Fitting a nanobody to a bacterial four helix bundle

An oily patch on a protein is awkward to cover when it lies among charged side chains and exposed backbone. A binder has to bury the hydrocarbon while leaving each polar group with either water or a new partner. That is the problem posed by this target, a bacterial four helix bundle protein, at a site made of both helices and loops.

The target sequence is: MKKENIIVTKSFDFALHIIELYKQLVKQKEYVVSKQLLRSGTSIGANVQEATATISKKDFTAKMSISSKEARETKYWLQLLDRSKLVDLDYSKLIDDVDQLINILTAIVKSSQNND

The starting nanobody is: EVQLVESGGGLVQPGGSLRLSCAASGRTFSDANMAWYRQAPGKGRELVAGILSNGSTKYADSVKGRFTISRDNAKNTLYLQMNSLRPEDTAVYYCAALVFLYDDDMYLPLGAKEYWGQGTLVTVSS

This is the structural model for those sequences.
């Protein structure tokens, strides 16, 4: 049985949750941080998808590195919203989820840089 | 263990055709993205054609319409059909595979591994 690629599944599900948070922020008339969050939060999975369509290890590693940087930016926006209380929502699950993505993406980049 | 072995190179006149094969052994590559690269004397290695595990293909502009990449997963073999060959197609042609690593127990990193053949020479000249 072929195993699912966990980073593909997790990053897509995260993007869906980011979209739902974006909708809640817009409903509360927050339009500035929410746009930044949407872009960075959905870019994590977009770059993972691009990595699966690469033909070289160099390009794969480059796309996963970009995904990792977007995950760290997304964490920054979530923590900013959480700490500022600009919109009073519960961000804790998404912060935990993005931490998991950062850990996985860091491991993928490190593993892809090693020679066998 | 794991090997990619190219064959089918040789000397051919301009306008001629060759079919390159890349036999894979030691594992199946049906889930890999695969490609042909070439390296002319004194130049860097360049992508010629790629084929993704889902069957999607891409080609360098210089070979589009003349070369066709294909794969036979049952034979674990990658092909490059080269038609209308030109002297500038002269190069060593390399088979490559990019394999995505899967986590069997959630503790292994998910990454990619790159495999290369040793190359087959194609010379296009009168």
């Amino acid at each position: 049985m072929k195993k699912e690629n966990i980073i593909v599944t997790k990053s897509f599900d995260f993007a869906l949750h980011i979209i739902e948070l974006y909708k809640q922020l817009v409903k509360q008339k927050e339009y500035v941080v929410s746009k930044q969050l949407l872009r960075s939060g959905t870019s994590i999975g977009a770059n993972v998808q691009e990595a699966t369509a690469t033909i070289s290890k160099k390009d794969f590693t480059a796309k996963m590195s970009i995904s990792s940087k977007e995950a760290r930016e997304t964490k920054y926006w979530l923590q900013l919203l959480d700490r500022s209380k600009l919109v009073d929502l519960d961000y804790s699950k998404l912060i935990d989820d993005v931490d998991q993505l950062i850990n996985i993406l860091t491991a993928i980049v490190k593993s892809s840089q090693n020679n066998d | 263990e794991v090997q990619l072995v190219e064959s089918g190179g040789g000397l051919v006149q301009p306008g001629g055709s060759l079919r390159l094969s890349c036999a894979a052994s030691g594992r199946t590559f049906s889930d890999a993205n695969m490609a042909w690269y070439r390296q002319a004397p004194g130049k860097g290695r360049e992508l010629v054609a790629g084929i993704l595990s889902n069957g999607s293909t891409k080609y360098a502009d210089s070979v589009k319409g003349r070369f066709t990449i294909s794969r036979d997963n049952a034979k674990n073999t990658l092909y490059l059909q080269m038609n209308s060959l030109r002297p500038e197609d002269t190069a060593v042609y390399y088979c490559a595979a990019l394999v995505f690593l899967y986590d069997d127990d959630m503790y292994l990193p998910l990454g990619a591994k790159e495999y290369w053949g040793q190359g087959t020479l194609v010379t296009v000249s009168s």

Nothing here is measured in a lab, and both the structures and the effects of changes are computed predictions. Residues are numbered sequentially along each chain, without an antibody numbering scheme.

At the start, most contacts come from CDR3, the nanobody's third binding loop. Binder L98 lies along target residues T54 to K57, binder F100 and A112 meet target F60, and binder P109 and L110 rest on target A107 and I108. Each step makes one change to the parent sequence, the best design so far, and only a predicted improvement is carried forward.

In step 1, changing M to G at position 106 of CDR3 is expected to leave affinity about the same. The methionine only grazes target I6, and glycine makes no lasting contact. Nearby, binder P109 trades target A107 for I6 and I104, and binder L110 gains a backbone hydrogen bond to target S111. The methionine looks dispensable, but the parent sequence keeps it.

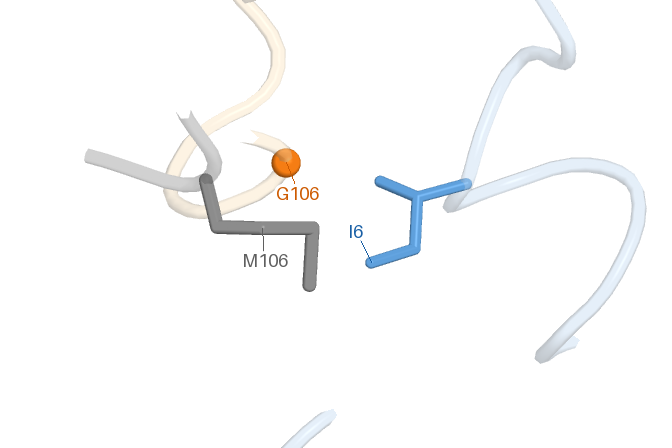
M to G at binder position 106, with the old side chain in gray, the new residue in orange and target I6 in blue. Throughout, dashed lines are the polar contacts of just the one model drawn; some don't hold up in repeat predictions, and the text doesn't count them.

Step 2 changes K to R at position 113, late in CDR3, and predicted affinity probably stays level with the parent sequence. Lysine rests against target D116, while arginine forms a salt bridge with it. Both offer a positive charge to this acidic residue, which may be why the swap adds nothing.

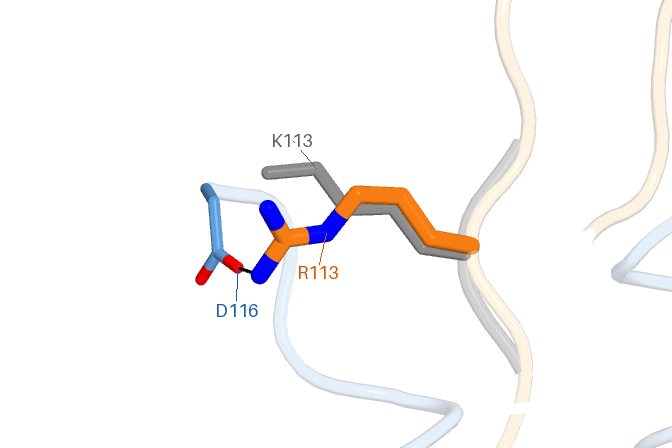
K to R at binder position 113, beside target D116.

In step 3, L to H at position 98, at the base of CDR3, is predicted to be highly detrimental to binding. Leucine fits against target T54, I55, S56 and K57, whereas the histidine variant cannot be placed reliably on the target. A flat, polar ring is plausibly a poor substitute for branched hydrocarbon here.

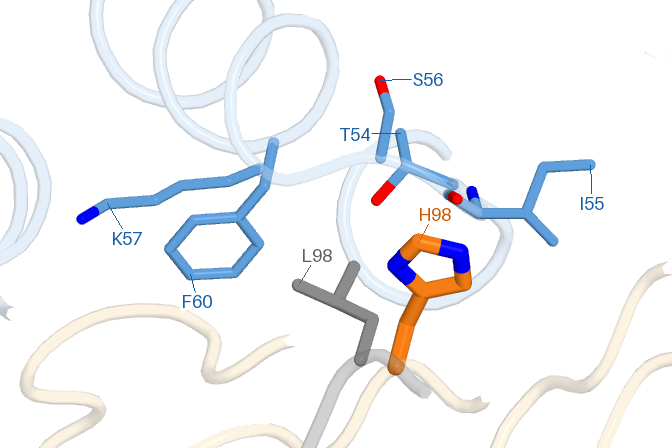
L to H at binder position 98, with target T54, I55, S56, K57 and F60.

Step 4 is A to Q at position 112 in CDR3, and its computed effect on binding is unfavorable. Alanine's methyl group touches the ring of target F60. With glutamine, no dependable arrangement of the complex emerges, perhaps because a longer side chain ending in an amide suits that oily surface poorly.

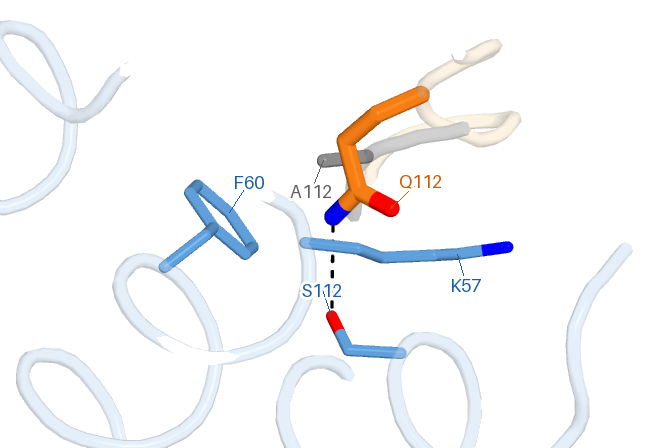
A to Q at binder position 112, with target K57, F60 and S112.

In step 5, G to F at position 50 in CDR2 is expected to leave affinity intact. Glycine scarcely reaches target I55, and phenylalanine settles against it, but binder K58 loses its own contact with I55. One contact may simply replace the other, and the change is not kept.

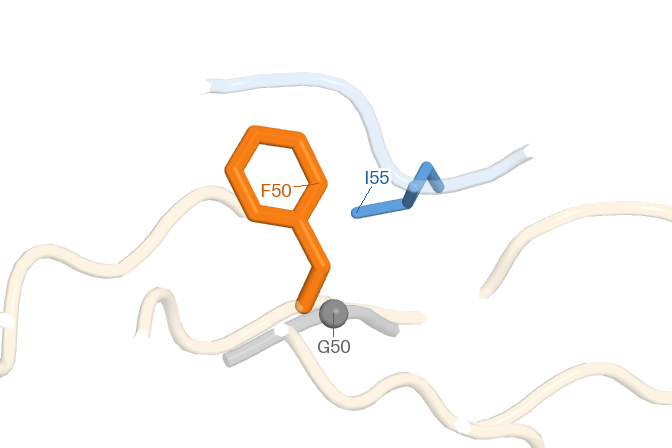
G to F at binder position 50, beside target I55.

Step 6 changes L to F at position 52, also in CDR2, and modelled affinity probably sinks below that of the parent sequence. Leucine touches target A53. Phenylalanine reaches both A53 and I55, while binder K58 again lets go of I55. A similar trade is harmless in step 5, so the contacts do not explain this decline.

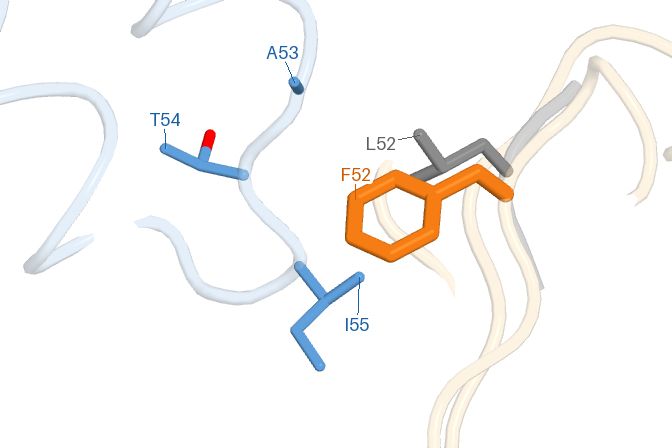
L to F at binder position 52, with target A53, T54 and I55.

For predicted binding, step 7's D to P at position 104 in CDR3 is neutral. Aspartate just brushes target K3, and proline has no steady partner. Binder L110 gains its backbone hydrogen bond to target S111, while binder K58 and P109 leave target I55 and A107. Little seems to depend on the aspartate in this parent sequence.

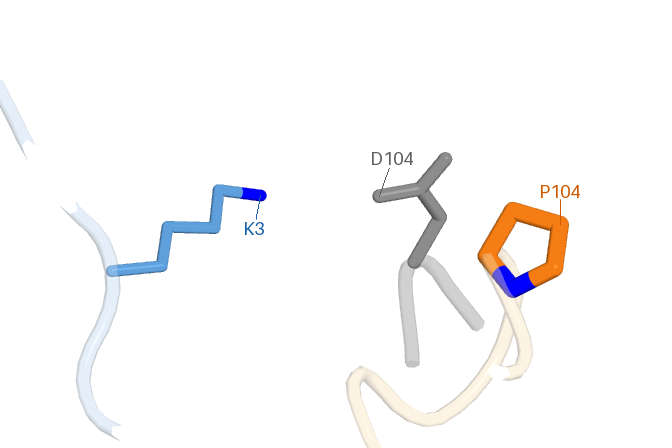
D to P at binder position 104, near target K3.

Step 8 is K to F at position 113, with an unfavorable predicted effect on binding. Where lysine meets target D116, phenylalanine lies against target N115. The ring still finds a surface, but that apparently does not make up for removing a positive charge from beside the aspartate.

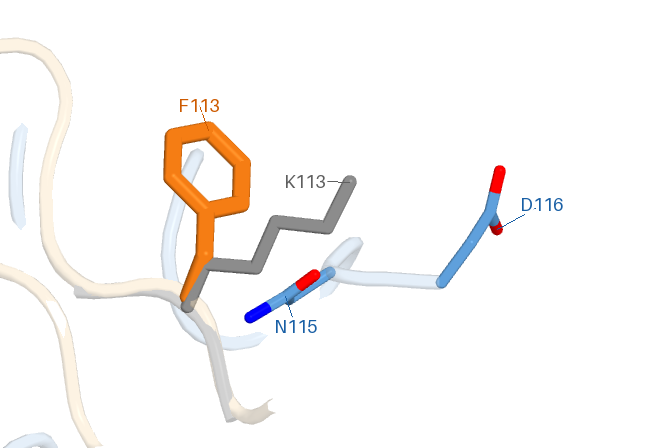
K to F at binder position 113, with target N115 and D116.

In step 9, D to G at position 31 in CDR1 is expected to leave affinity essentially unchanged. Neither residue holds a persistent contact with the target. Binder K58 comes away from target I55, as in several other neutral variants, which suggests that this contact contributes little.

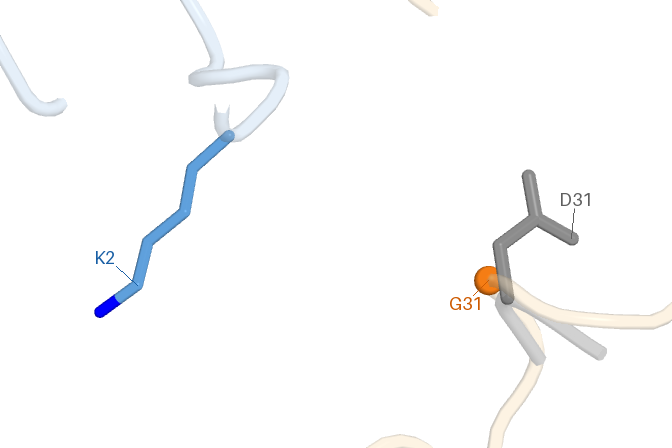
D to G at binder position 31, with target K2.

Step 10 changes M to F at position 106, and predicted affinity probably falls far below that of the parent sequence. Methionine has only a glancing contact with target I6, yet the phenylalanine variant has no trustworthy bound structure. Since glycine is tolerated, the trouble may be a bulky, rigid ring that the loop cannot accommodate.

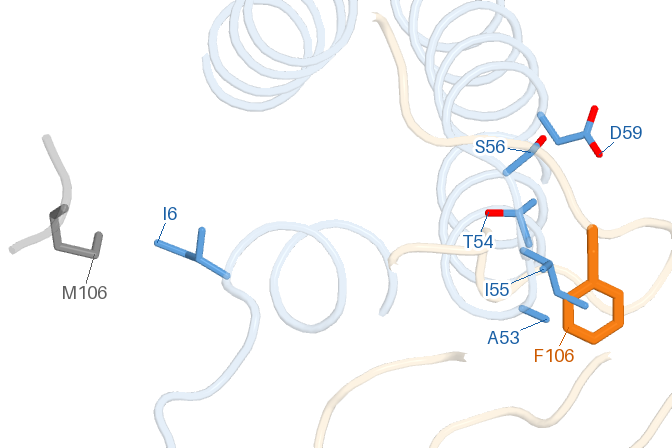
M to F at binder position 106, overlaid on the parent's pose, with target I6, A53 to S56 and D59.

In step 11, K to A at position 113 is computed to be severely detrimental to binding. The side chain that reaches target D116 shrinks to a methyl group, and the binder's placement becomes uncertain. With arginine level and phenylalanine worse, a reasonable reading is that both charge and reach matter, and alanine has neither. The parent sequence is still the starting design.

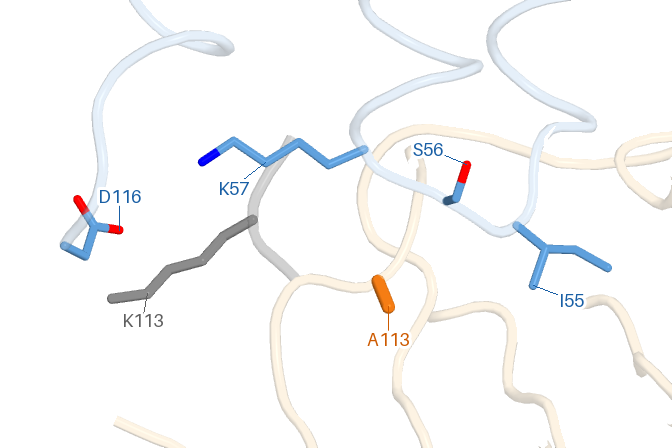
K to A at binder position 113, overlaid on the parent's pose, with target I55, S56, K57 and D116.

Step 12 is P to L at position 109 in CDR3, and its predicted effect on binding is favorable. Proline rests on target A107, whereas leucine reaches target N5, I7, F60 and I108. Binder Y107 also gains a backbone-to-backbone hydrogen bond with target I6, and the backbone of binder L110 bonds to target S111, though binder K58 leaves target I55. Leucine likely fills a hydrophobic space between helices, and removing proline's ring may free the loop to align its backbone. This variant becomes the parent sequence.

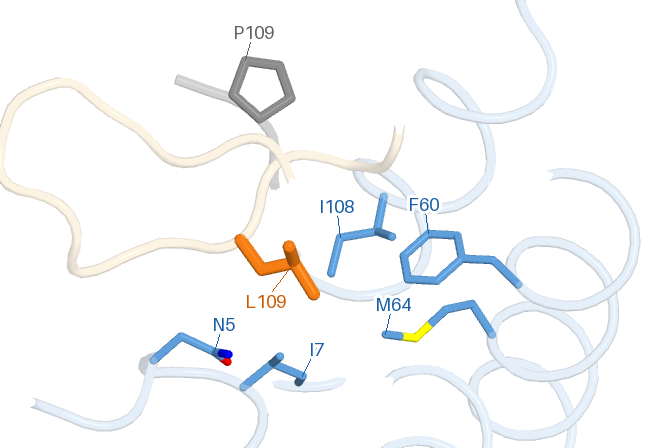
P to L at binder position 109, with the old binder overlaid on the new pose among target N5, I7, F60, M64 and I108.

In step 13, E to S at position 114, near the end of CDR3, is expected to lower affinity sharply. Glutamate lies against target K57 and hydrogen bonds to its backbone, while the serine variant finds no convincing position on the target. Serine can form hydrogen bonds too, but it is probably too short for this one and lacks a charge to complement the lysine.

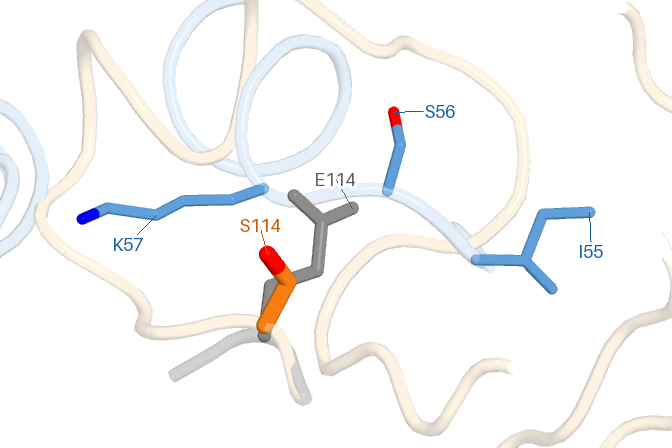
E to S at binder position 114, overlaid on the parent's pose, with target I55, S56 and K57.

Step 14 changes L to M at position 98, and computed affinity probably drops below that of the parent sequence. Methionine keeps leucine's contacts with target T54, I55 and S56 but exchanges K57 for F60. The setback is milder than with histidine, suggesting that hydrophobicity meets part of the need and leucine's branched shape supplies more.

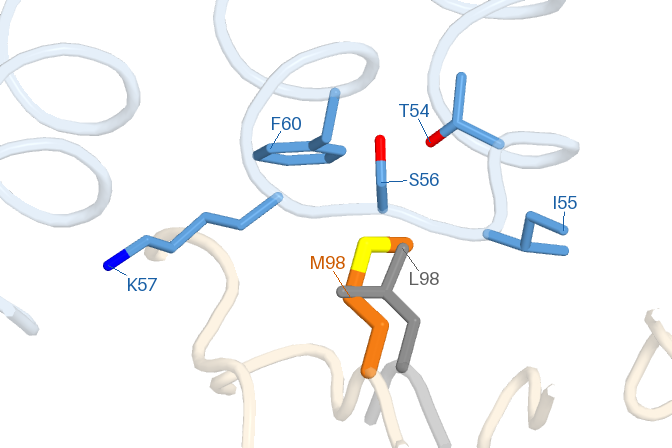
L to M at binder position 98, with target T54 to K57 and F60.

For predicted binding, step 15's A to V at position 112 is beneficial. Valine retains alanine's contact with target F60 and adds target K57, although binder L98 loses touch with target T54. Unlike glutamine, valine adds compact, nonpolar bulk, which plausibly suits both the aromatic ring and the hydrocarbon stem of the lysine. V112 joins L109 in the parent sequence.

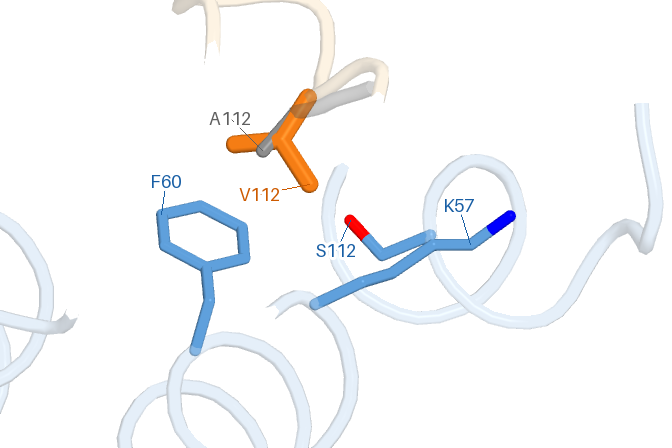
A to V at binder position 112, with target K57, F60 and S112.

Step 16 is Y to D at position 107 in CDR3, and the modelled effect on binding is favorable. Tyrosine's packing against target K3 disappears, but the backbone hydrogen bond with target I6 survives. Binder F100 now touches target M1, and binder Y102 lies against target K2 and hydrogen bonds to its backbone. The gain may come from this closer fit to the target's N-terminus. A negative charge could also suit the lysines there, though D107 shows no salt bridge. The change is kept.

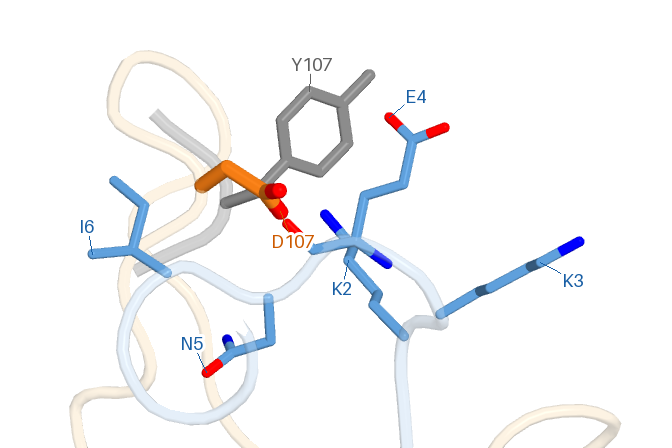
Y to D at binder position 107, with target K2, K3, E4, N5 and I6.

In step 17, V to W at position 112 is expected to lower affinity greatly. Tryptophan touches target S56 as well as valine's partners, K57 and F60, but the binder shifts. Binder Y37 gains a hydrogen bond to the backbone of target I55, and binder K58 returns to that residue. Meanwhile binder L98 loses target S56 and K57, and binder F100 loses target M1. The large ring seems to lever its neighbors out of place, so valine stays.

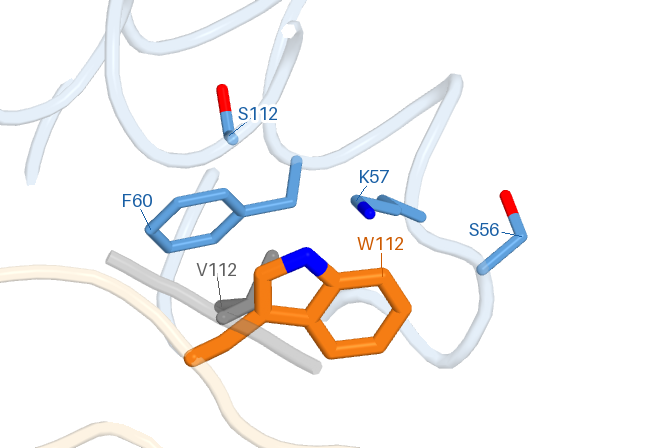
V to W at binder position 112, with target S56, K57, F60 and S112.

The best design overall comes from step 16 and combines P to L at position 109, A to V at position 112 and Y to D at position 107. It is predicted to bind far better than the start, and its interface is modelled with confidence.

Its sequence is: EVQLVESGGGLVQPGGSLRLSCAASGRTFSDANMAWYRQAPGKGRELVAGILSNGSTKYADSVKGRFTISRDNAKNTLYLQMNSLRPEDTAVYYCAALVFLYDDDMDLLLGVKEYWGQGTLVTVSS

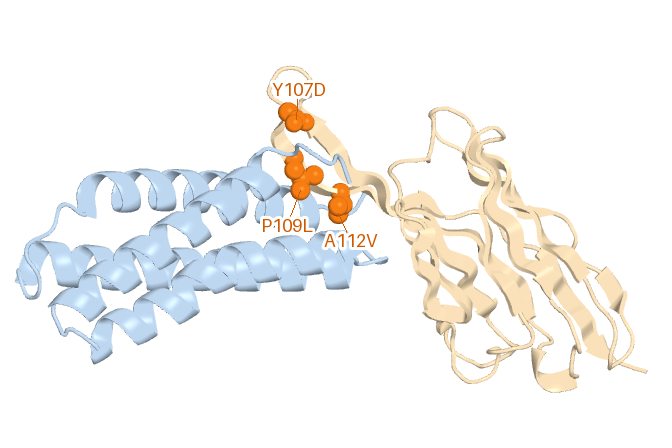
The whole final complex, with the target in pale blue, the binder in pale orange and the side chains that differ from the start as orange spheres.

The predictions favor a binder that surrounds target F60 and its neighbors with well-fitted hydrophobic side chains. That means leucine at binder position 109 to reach target I7, F60 and I108, valine at 112 against target K57 and F60, and leucine at 98 along target I55 to K57. Binder F100 also touches target F60, though no step tests it.

Around that center, they favor a long, positive side chain at binder position 113 facing target D116, and glutamate at 114 to hold the backbone of target K57. Aspartate is preferred to tyrosine at 107, whose backbone pairs with target I6. In the final model, binder N33 also bonds to the backbone of target T52 and T54, and binder Y102 and D104 engage target K2, the latter through a salt bridge.

The changes to avoid are histidine or methionine at binder position 98, polar or oversized residues at 112, loss of charge or reach at 113 and 114, and phenylalanine at 52 or 106. Touching more target residues is not enough on its own: the predictions favor added bulk where it fits without dislodging the rest of the interface.